The target is a TSCPD domain-containing protein from the Asgard group; the sequence shown may be one domain of it.

Target sequence: MTETEYTYNPADGTDTCKISFNFELIEEEGKIIIKQLTIDGEKGCIGHNKSISLLVRDRVIQDLPIEELKEAGCKRASSCSQELAKALELLLKSRNELLE

Starting binder sequence: SEKRRIYKRIKFLLMILRNNLANAKKNKKKGKGRKKIQRIINRILKKILKLLKELGIDVFDEEDIEELKSDAAIEEIIDEIAEVLKELKEEVEA

Here is the predicted structure of the unmutated complex.
Amino acid sequence: MTETEYTYNPADGTDTCKISFNFELIEEEGKIIIKQLTIDGEKGCIGHNKSISLLVRDRVIQDLPIEELKEAGCKRASSCSQELAKALELLLKSRNELLE
Amino acid sequence: SEKRRIYKRIKFLLMILRNNLANAKKNKKKGKGRKKIQRIINRILKKILKLLKELGIDVFDEEDIEELKSDAAIEEIIDEIAEVLKELKEEVEA
């Protein structure tokens, strides 16, 4: 079991809330598990972000509904859910390359 | 084997290190978020250093981590770790 941290910030210039996604990750036998997600920011949908953080706790990232997160938009060009999906896709892409 | 377990741990940490660095490069503006990612990068490098020491491999030390001033310097250390992993892969998969 290996614990580590991953932080994702939306790219500079993205029309989205100014937030950070902070993951505490565990790797165990090829699975990457979100031990905890903390979403920080001065503004944003506090209840939504707290709910997402609770729902992803202890989940294997491969099992998360990333395609559905991409569809959860808001009035900004990229929603918090869409930015979360981007963060998860980067991890999945790297994990798949690692397993080859 | 113990060497195989350590190899897999370093490989995972290097993957996460690369993802953190890629995110840091997308956020060129200085700020609290950039400094946080840099601290995470340094913590991951320290974990990798500990694991390399358990294998008796000397690639970099804690002073090298503290002297990192640029993404390019971090990329050089990543490349050195990756080369060590290639050698370890052949040993543990042989």

The structures described here are computed models, and every gain or loss in binding is likewise a calculation, based on how a structure prediction model scored the interface, not a laboratory measurement.

The first design carried a single mutation, K36R, in the binder's helix 2. It made no real difference to predicted binding, so the starting binder remained the current lead. K36 had hydrogen-bonded to the target's N22 and formed a salt bridge with the target's D40. R36 kept the hydrogen bond and lay against N22, but the salt bridge was no longer seen. Both side chains are long and positively charged, which may be why one could stand in for the other.

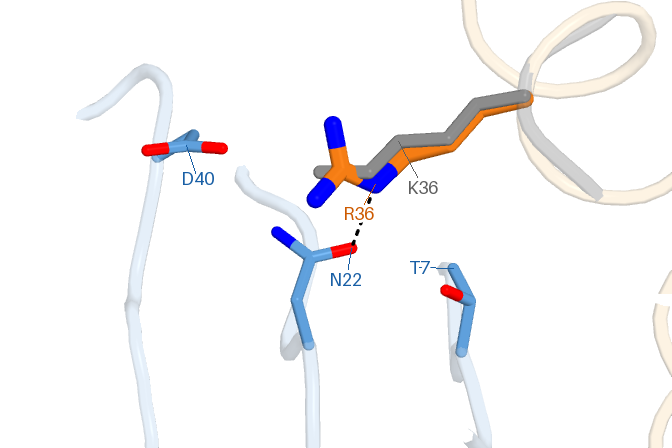
K36R, with the old side chain in gray, the new one in orange and the target's T7, N22 and D40 in blue. The close-ups each come from a single predicted structure, whose polar contacts are dashed; a bond that most other predictions lack is treated as absent in the text.

The next design changed I16, in the middle of the binder's helix 1, to valine: I16V. The calculation put it level with the current lead, which stayed in place. I16 had rested on the target's T4; V16 did the same and also reached the target's Y6, while the binder's M15 lost its contact with the target's R95. Valine is only slightly smaller than isoleucine and just as greasy, so a near-neutral result is what one might expect.

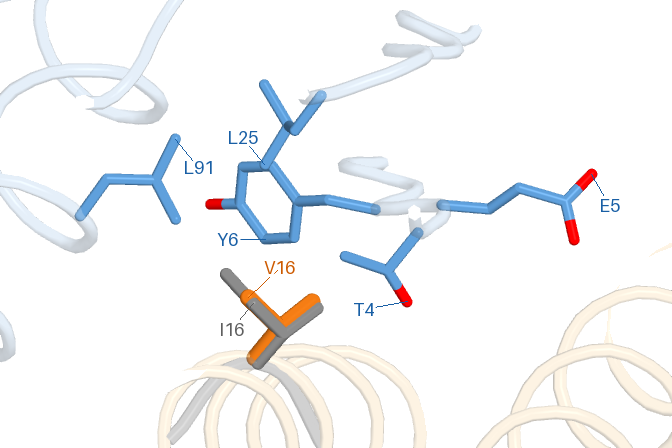
I16V, shown with the target's T4, E5, Y6, L25 and L91.

Four mutations came together in the following design: M15L + I16P + N23L in helix 1 and I37M in helix 2. It was predicted to bind far worse, and the lead was kept. Before the change, M15 lay against the target's S94, R95 and L98, I16 against T4, and I37 against T7, while the side chain of N23 touched Y8 and hydrogen-bonded to the backbone of N9. The model could not settle on a reliable arrangement for the new complex, so its contacts cannot be read. The likeliest culprit is I16P, since proline tends to break a helix when placed in the middle of one, but the four were never separated.

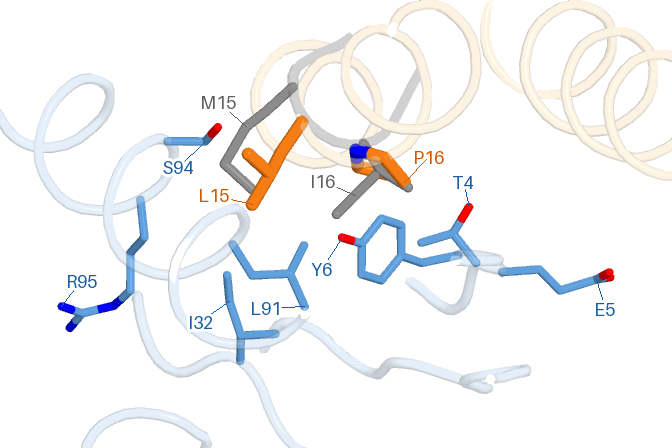
M15L and I16P, laid onto the earlier design's pose, with the target's T4, E5, Y6, I32, L91, S94, R95 and L98 region represented by the residues drawn.

Another set of four, all in helix 1, was R9W + I16N + N20Y + N27W. This design was strongly disfavored by the calculation, and the lead again stood. In the lead, R9 only grazed the target's M1 and T2, and N27 came only marginally near N9 to D12. I16 and N20 were more engaged: I16 rested on T4, and N20 lay against Y6 while its side chain hydrogen-bonded to the backbone of E5 and T7. The altered complex was not placed reliably either. One plausible contribution is that asparagine put a polar group where a greasy side chain had been, though the other three mutations may matter as much.

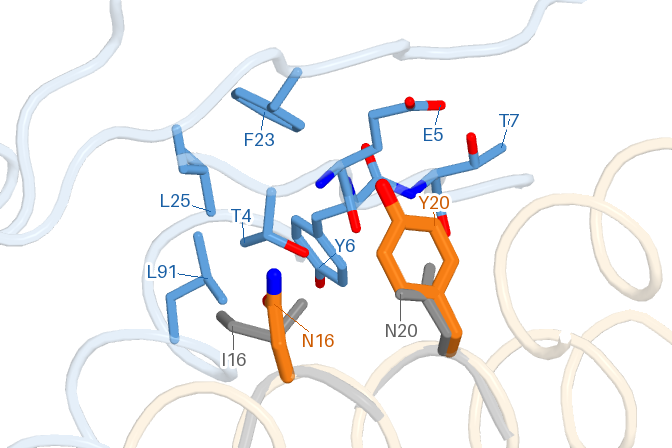
I16N and N20Y, laid onto the earlier design's pose, with the target's T4, E5, Y6, T7, F23, L25 and L91.

The next design made one mutation near the start of helix 1, R9A. It was predicted to bind better than the current lead and replaced it, so every later design carries A9 unless stated otherwise. The long, charged R9 had made only glancing contact with the target's M1 and T2. The small A9 sat directly against T2, and the neighboring L13 of the binder gained a contact with T4. A smaller side chain may have let this end of the helix settle more closely on the target.

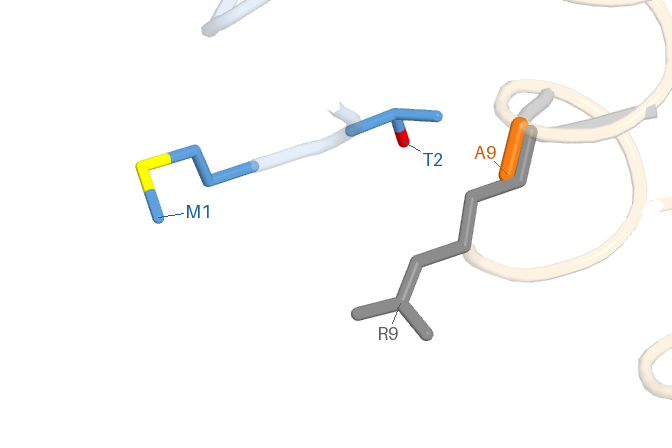
R9A, shown with the target's M1 and T2.

I44N, in helix 2, was then tried on the new lead. The model expected it to be a weaker binder, and the lead did not change. I44 had been only at the fringe of the target's T4 and E5. N44 formed a hydrogen bond with T4, and the binder's K36 picked up an added contact with N22, yet the prediction still fell. The visible contacts do not explain this; perhaps giving up a greasy side chain cost more than one new hydrogen bond returned.

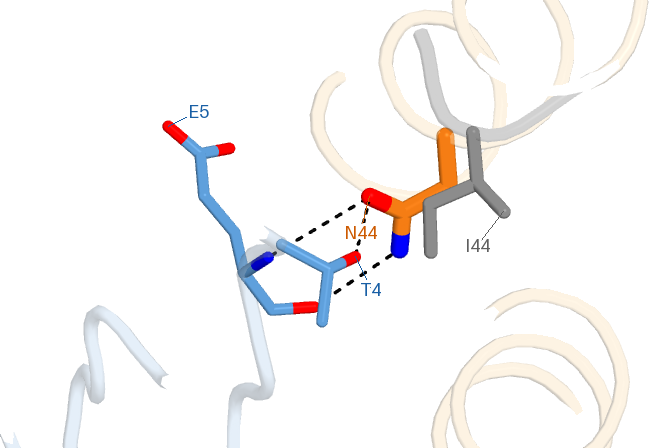
I44N, shown with the target's T4 and E5.

The following design combined K11R + N23Q in helix 1 with E63K in helix 3 and E87K in helix 4. It was favored by the calculation over the current lead and became the new one, with all four mutations carried forward. R11 lay against the target's L98 just as K11 had. Q23 kept both of N23's interactions, the contact with Y8 and the side-chain hydrogen bond to the backbone of N9. Positions 63 and 87 had no steady contact with the target before or after. The one listed gain was at a residue that had not been changed: the side chain of the binder's K26 now hydrogen-bonded to the backbone of N9. That may have helped, but no single mutation can be given the credit.

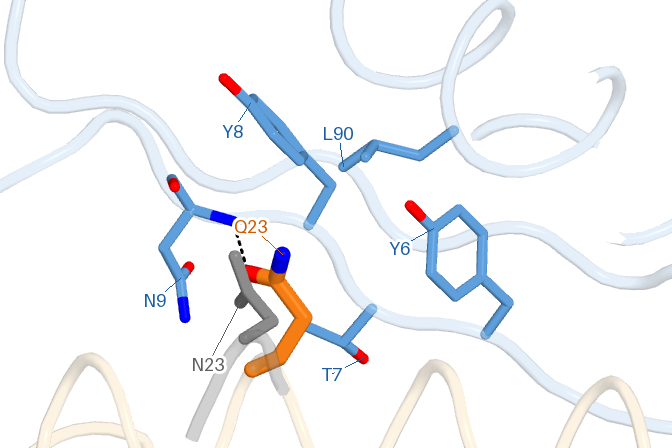
N23Q, shown with the target's Y6, T7, Y8, N9 and L90.

Next came A9F + L13V in helix 1 with K36L + I40M in helix 2. The design was much less likely to bind, by the model, and the lead was retained. In the lead, A9 rested on the target's T2, L13 on T2 and T4, and I40 on E5, while K36 bonded to N22 and D40. No dependable pose came out for the new version. Leucine at 36 can neither hydrogen-bond through its side chain nor carry a charge, which may have hurt beside N22 and D40, but the other three mutations cannot be cleared.

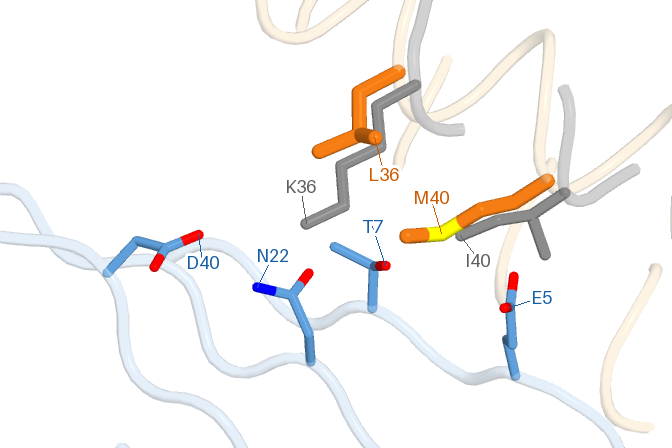
K36L and I40M, shown with the target's E5, T7, N22 and D40.

I16V was now tested again, this time on the improved lead. Once more the predicted binding was essentially unchanged, and the lead kept I16. In this background I16 already touched both T4 and Y6 of the target, and V16 touched the same pair. The loss of one small carbon group seems to be tolerated here.

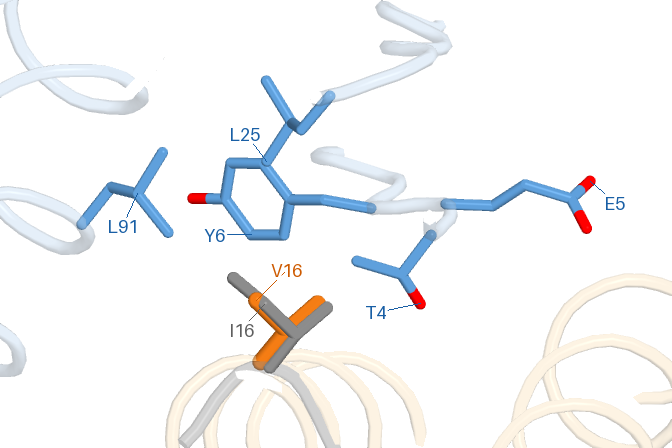
I16V in the later background, shown with the target's T4, E5, Y6, L25 and L91.

The next design joined A9D + F12N + K26Q in helix 1 to I44Y in helix 2. It was predicted to bind far worse, leaving the lead untouched. F12 had been one of the binder's broadest contacts, its ring lying against the target's T2, T4, E27 and I32. A9 sat on T2, K26 reached A11 and the backbone of N9, and I44 stayed at the edge near T4 and E5. The new complex could not be modelled with confidence. Replacing a large aromatic ring with a small polar side chain is a reasonable suspect, though not an isolated one.

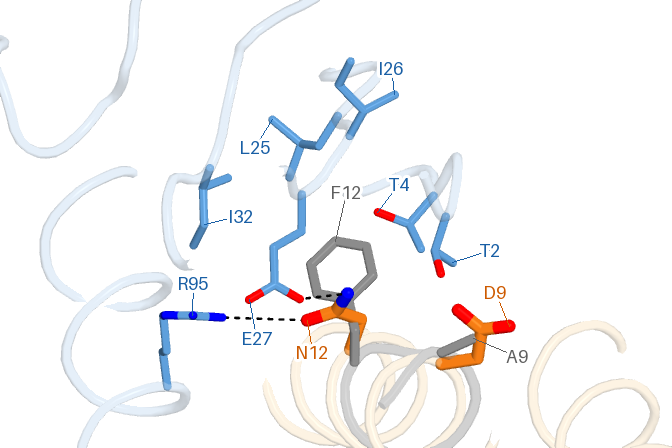
F12N and A9D, shown with the target's T2, T4, L25, I26, E27, I32 and R95.

A9P + K26R + I40L + K47R followed, the first two in helix 1 and the others in helix 2. The calculation disfavored this design, and the lead was kept. Its contacts looked healthy: P9 still touched the target's T2, L40 still rested on E5, and the side chain of R47 still hydrogen-bonded to the backbone of E3. R26 kept its bond to the backbone of N9 and added a contact with Y8. Even the unchanged F12, M15 and Q23 each gained a neighbor. The contacts therefore do not account for the drop; proline's poor fit within a helix is one possible reason.

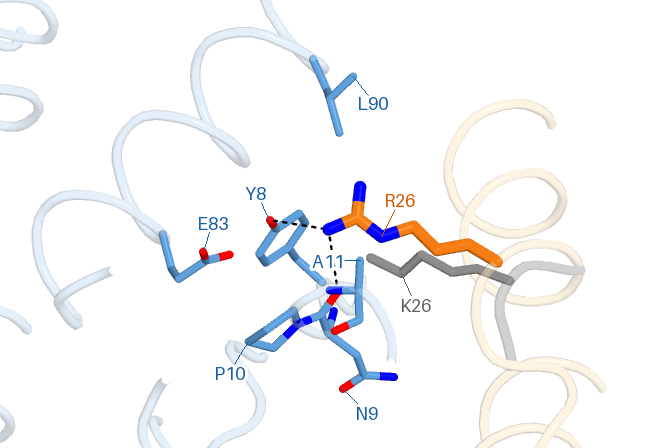
K26R, shown with the target's Y8, N9, P10, A11, E83 and L90.

Another combination was R11V + M15W + I16T in helix 1 with K47E in helix 2. It was expected to be a far weaker binder, and the lead stayed. W15 gained a good deal, reaching the target's L25, I32 and L91 as well as the S94, R95 and L98 that M15 had touched, and hydrogen-bonding to S94. T16 held on to T4, with a hydrogen bond, but lost Y6. V11 no longer reached L98, and E47 lost the bond to the backbone of E3. A negative charge at 47, near the target's acidic E3 and E5, may have been unfavorable. Whatever the cause, the larger contact list around W15 did not rescue the design.

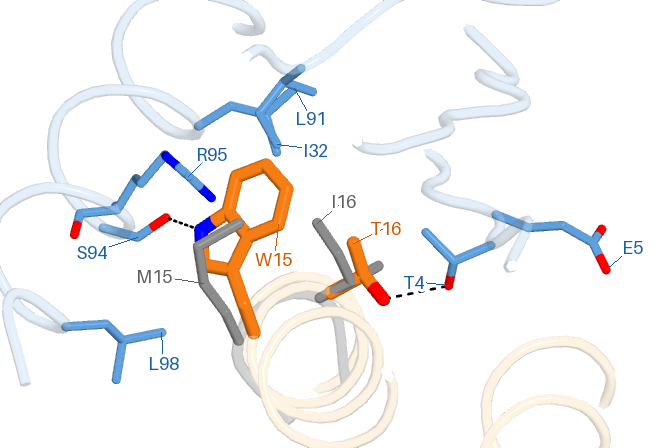
M15W and I16T, shown with the target's T4, E5, I32, L91, S94, R95 and L98.

K36R was then repeated on the improved lead. Predicted binding again hardly moved, so K36 was kept. The exchange was the one seen before: the hydrogen bond to the target's N22 survived, R36 lay against N22, and the salt bridge with D40 was absent. A long, positively charged side chain appears to be enough here.

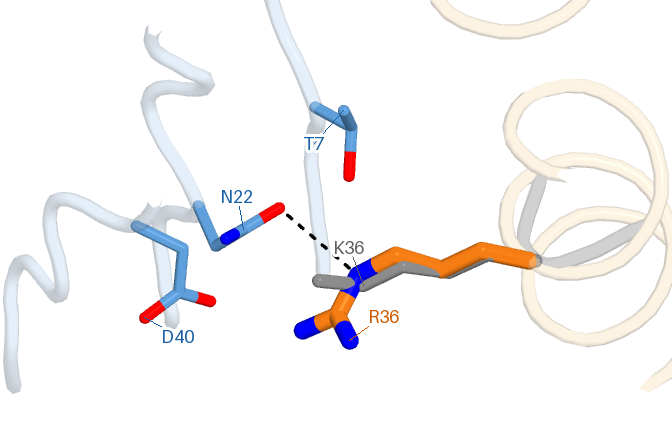
K36R in the later background, shown with the target's T7, N22 and D40.

Four neighboring changes in helix 1 came next: F12I + L13G + I16L + N20H. The model made this design much less likely to bind, and the lead held. F12 and L13 had both rested on the target's T2 and T4, with F12 also covering E27 and I32. I16 touched T4 and Y6, and N20 bonded to the backbone of E5 and T7. The new complex had no trustworthy pose. L13G removes a greasy side chain altogether and tends to loosen a helix, so it may have contributed, but the set does not show how much.

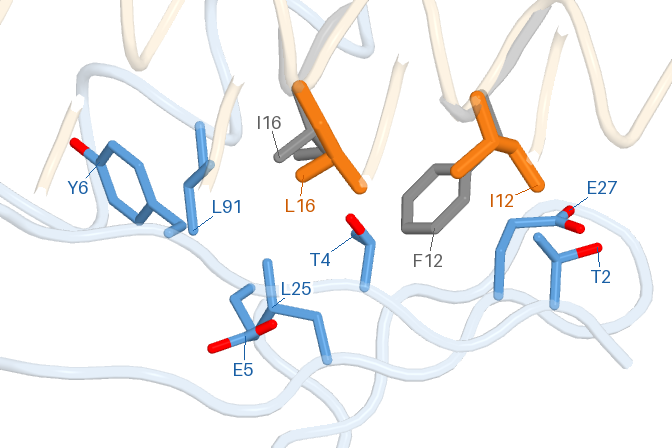
F12I and I16L, laid onto the earlier design's pose, with the target's T2, T4, E5, Y6, L25, E27 and L91.

I40V, alone in helix 2, was the next design. By the calculation it bound neither better nor worse, and I40 was retained. Isoleucine and valine both rested on the target's E5. The two are close in size and equally nonpolar, which fits the lack of change.

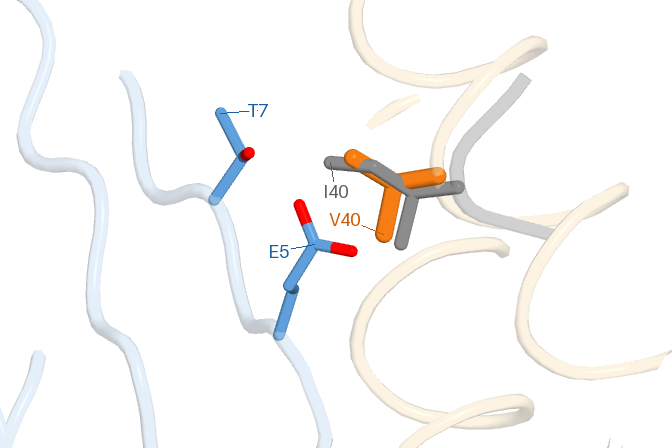
I40V, shown with the target's E5 and T7.

The last design brought together F12V + N20Q + K26L in helix 1 and K36R in helix 2. It was predicted to bind far worse, and the lead was not replaced. V12 lost the target's T2 and T4, keeping E27 and I32 and adding G30. Q20 kept Y6 and the backbone of T7 but gave up the backbone of E5. L26 lost its bond to the backbone of N9 and its contact with A11, and the unchanged A9 and I37 lost their contacts too. K36R had been neutral alone, so the damage more likely came from the other three or from the combination; valine's small size in place of a broad ring is one candidate.

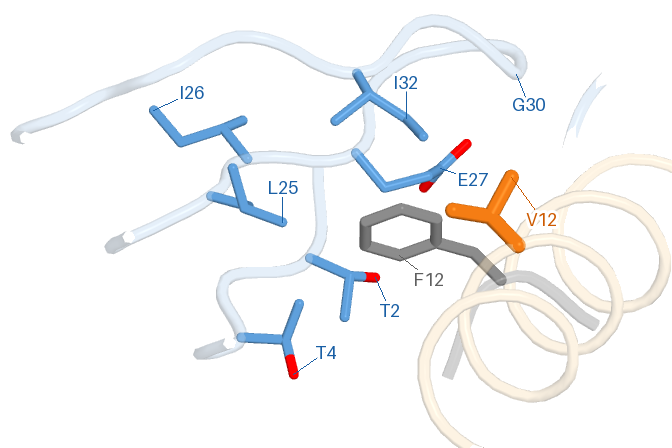
F12V, shown with the target's T2, T4, L25, I26, E27, G30 and I32.

The best design overall is therefore the starting binder with R9A + K11R + N23Q + E63K + E87K, which is predicted to bind better than the start.

Final binder sequence: SEKRRIYKAIRFLLMILRNNLAQAKKNKKKGKGRKKIQRIINRILKKILKLLKELGIDVFDEKDIEELKSDAAIEEIIDEIAEVLKKLKEEVEA

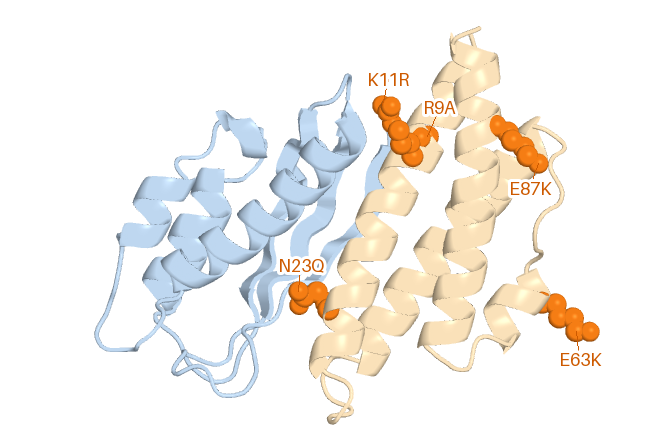
The whole final complex, target in pale blue and binder in pale orange, with the side chains that differ from the start (A9, R11, Q23, K63 and K87) as orange spheres.

What this target seems to want is a helix 1 that lies closely along its strands. At position 9 the predictions favor small alanine over arginine; the designs with W, F, D or P there all fared worse, though always alongside other mutations. F12, L13 and I16 form the greasy center, facing T2, T4, Y6, E27 and I32 of the target. Position 16 accepts isoleucine or valine equally. Every design that altered F12 or L13 did far worse, always in company, so keeping both is the cautious choice. M15 serves S94, R95 and L98, and a bigger side chain there brought more contacts without a better prediction.

Around this center, polar side chains meet the target's exposed backbone: N20 at E5 and T7, Q23 and K26 at N9, and K47 at E3. In helix 2, position 36 suits a long positive side chain, lysine or arginine, near N22 and D40, while R43 pairs with E5 and was never varied. Position 40 needs only a modest greasy side chain, isoleucine or valine. Position 44 is better left as isoleucine than made asparagine, even though asparagine gains a hydrogen bond.

The predictions give reason to avoid proline within helix 1, polar replacements in the greasy center and a negative charge at position 47, although each of these was seen only in combination. They also caution against counting contacts: two designs gained several and were still predicted to bind worse.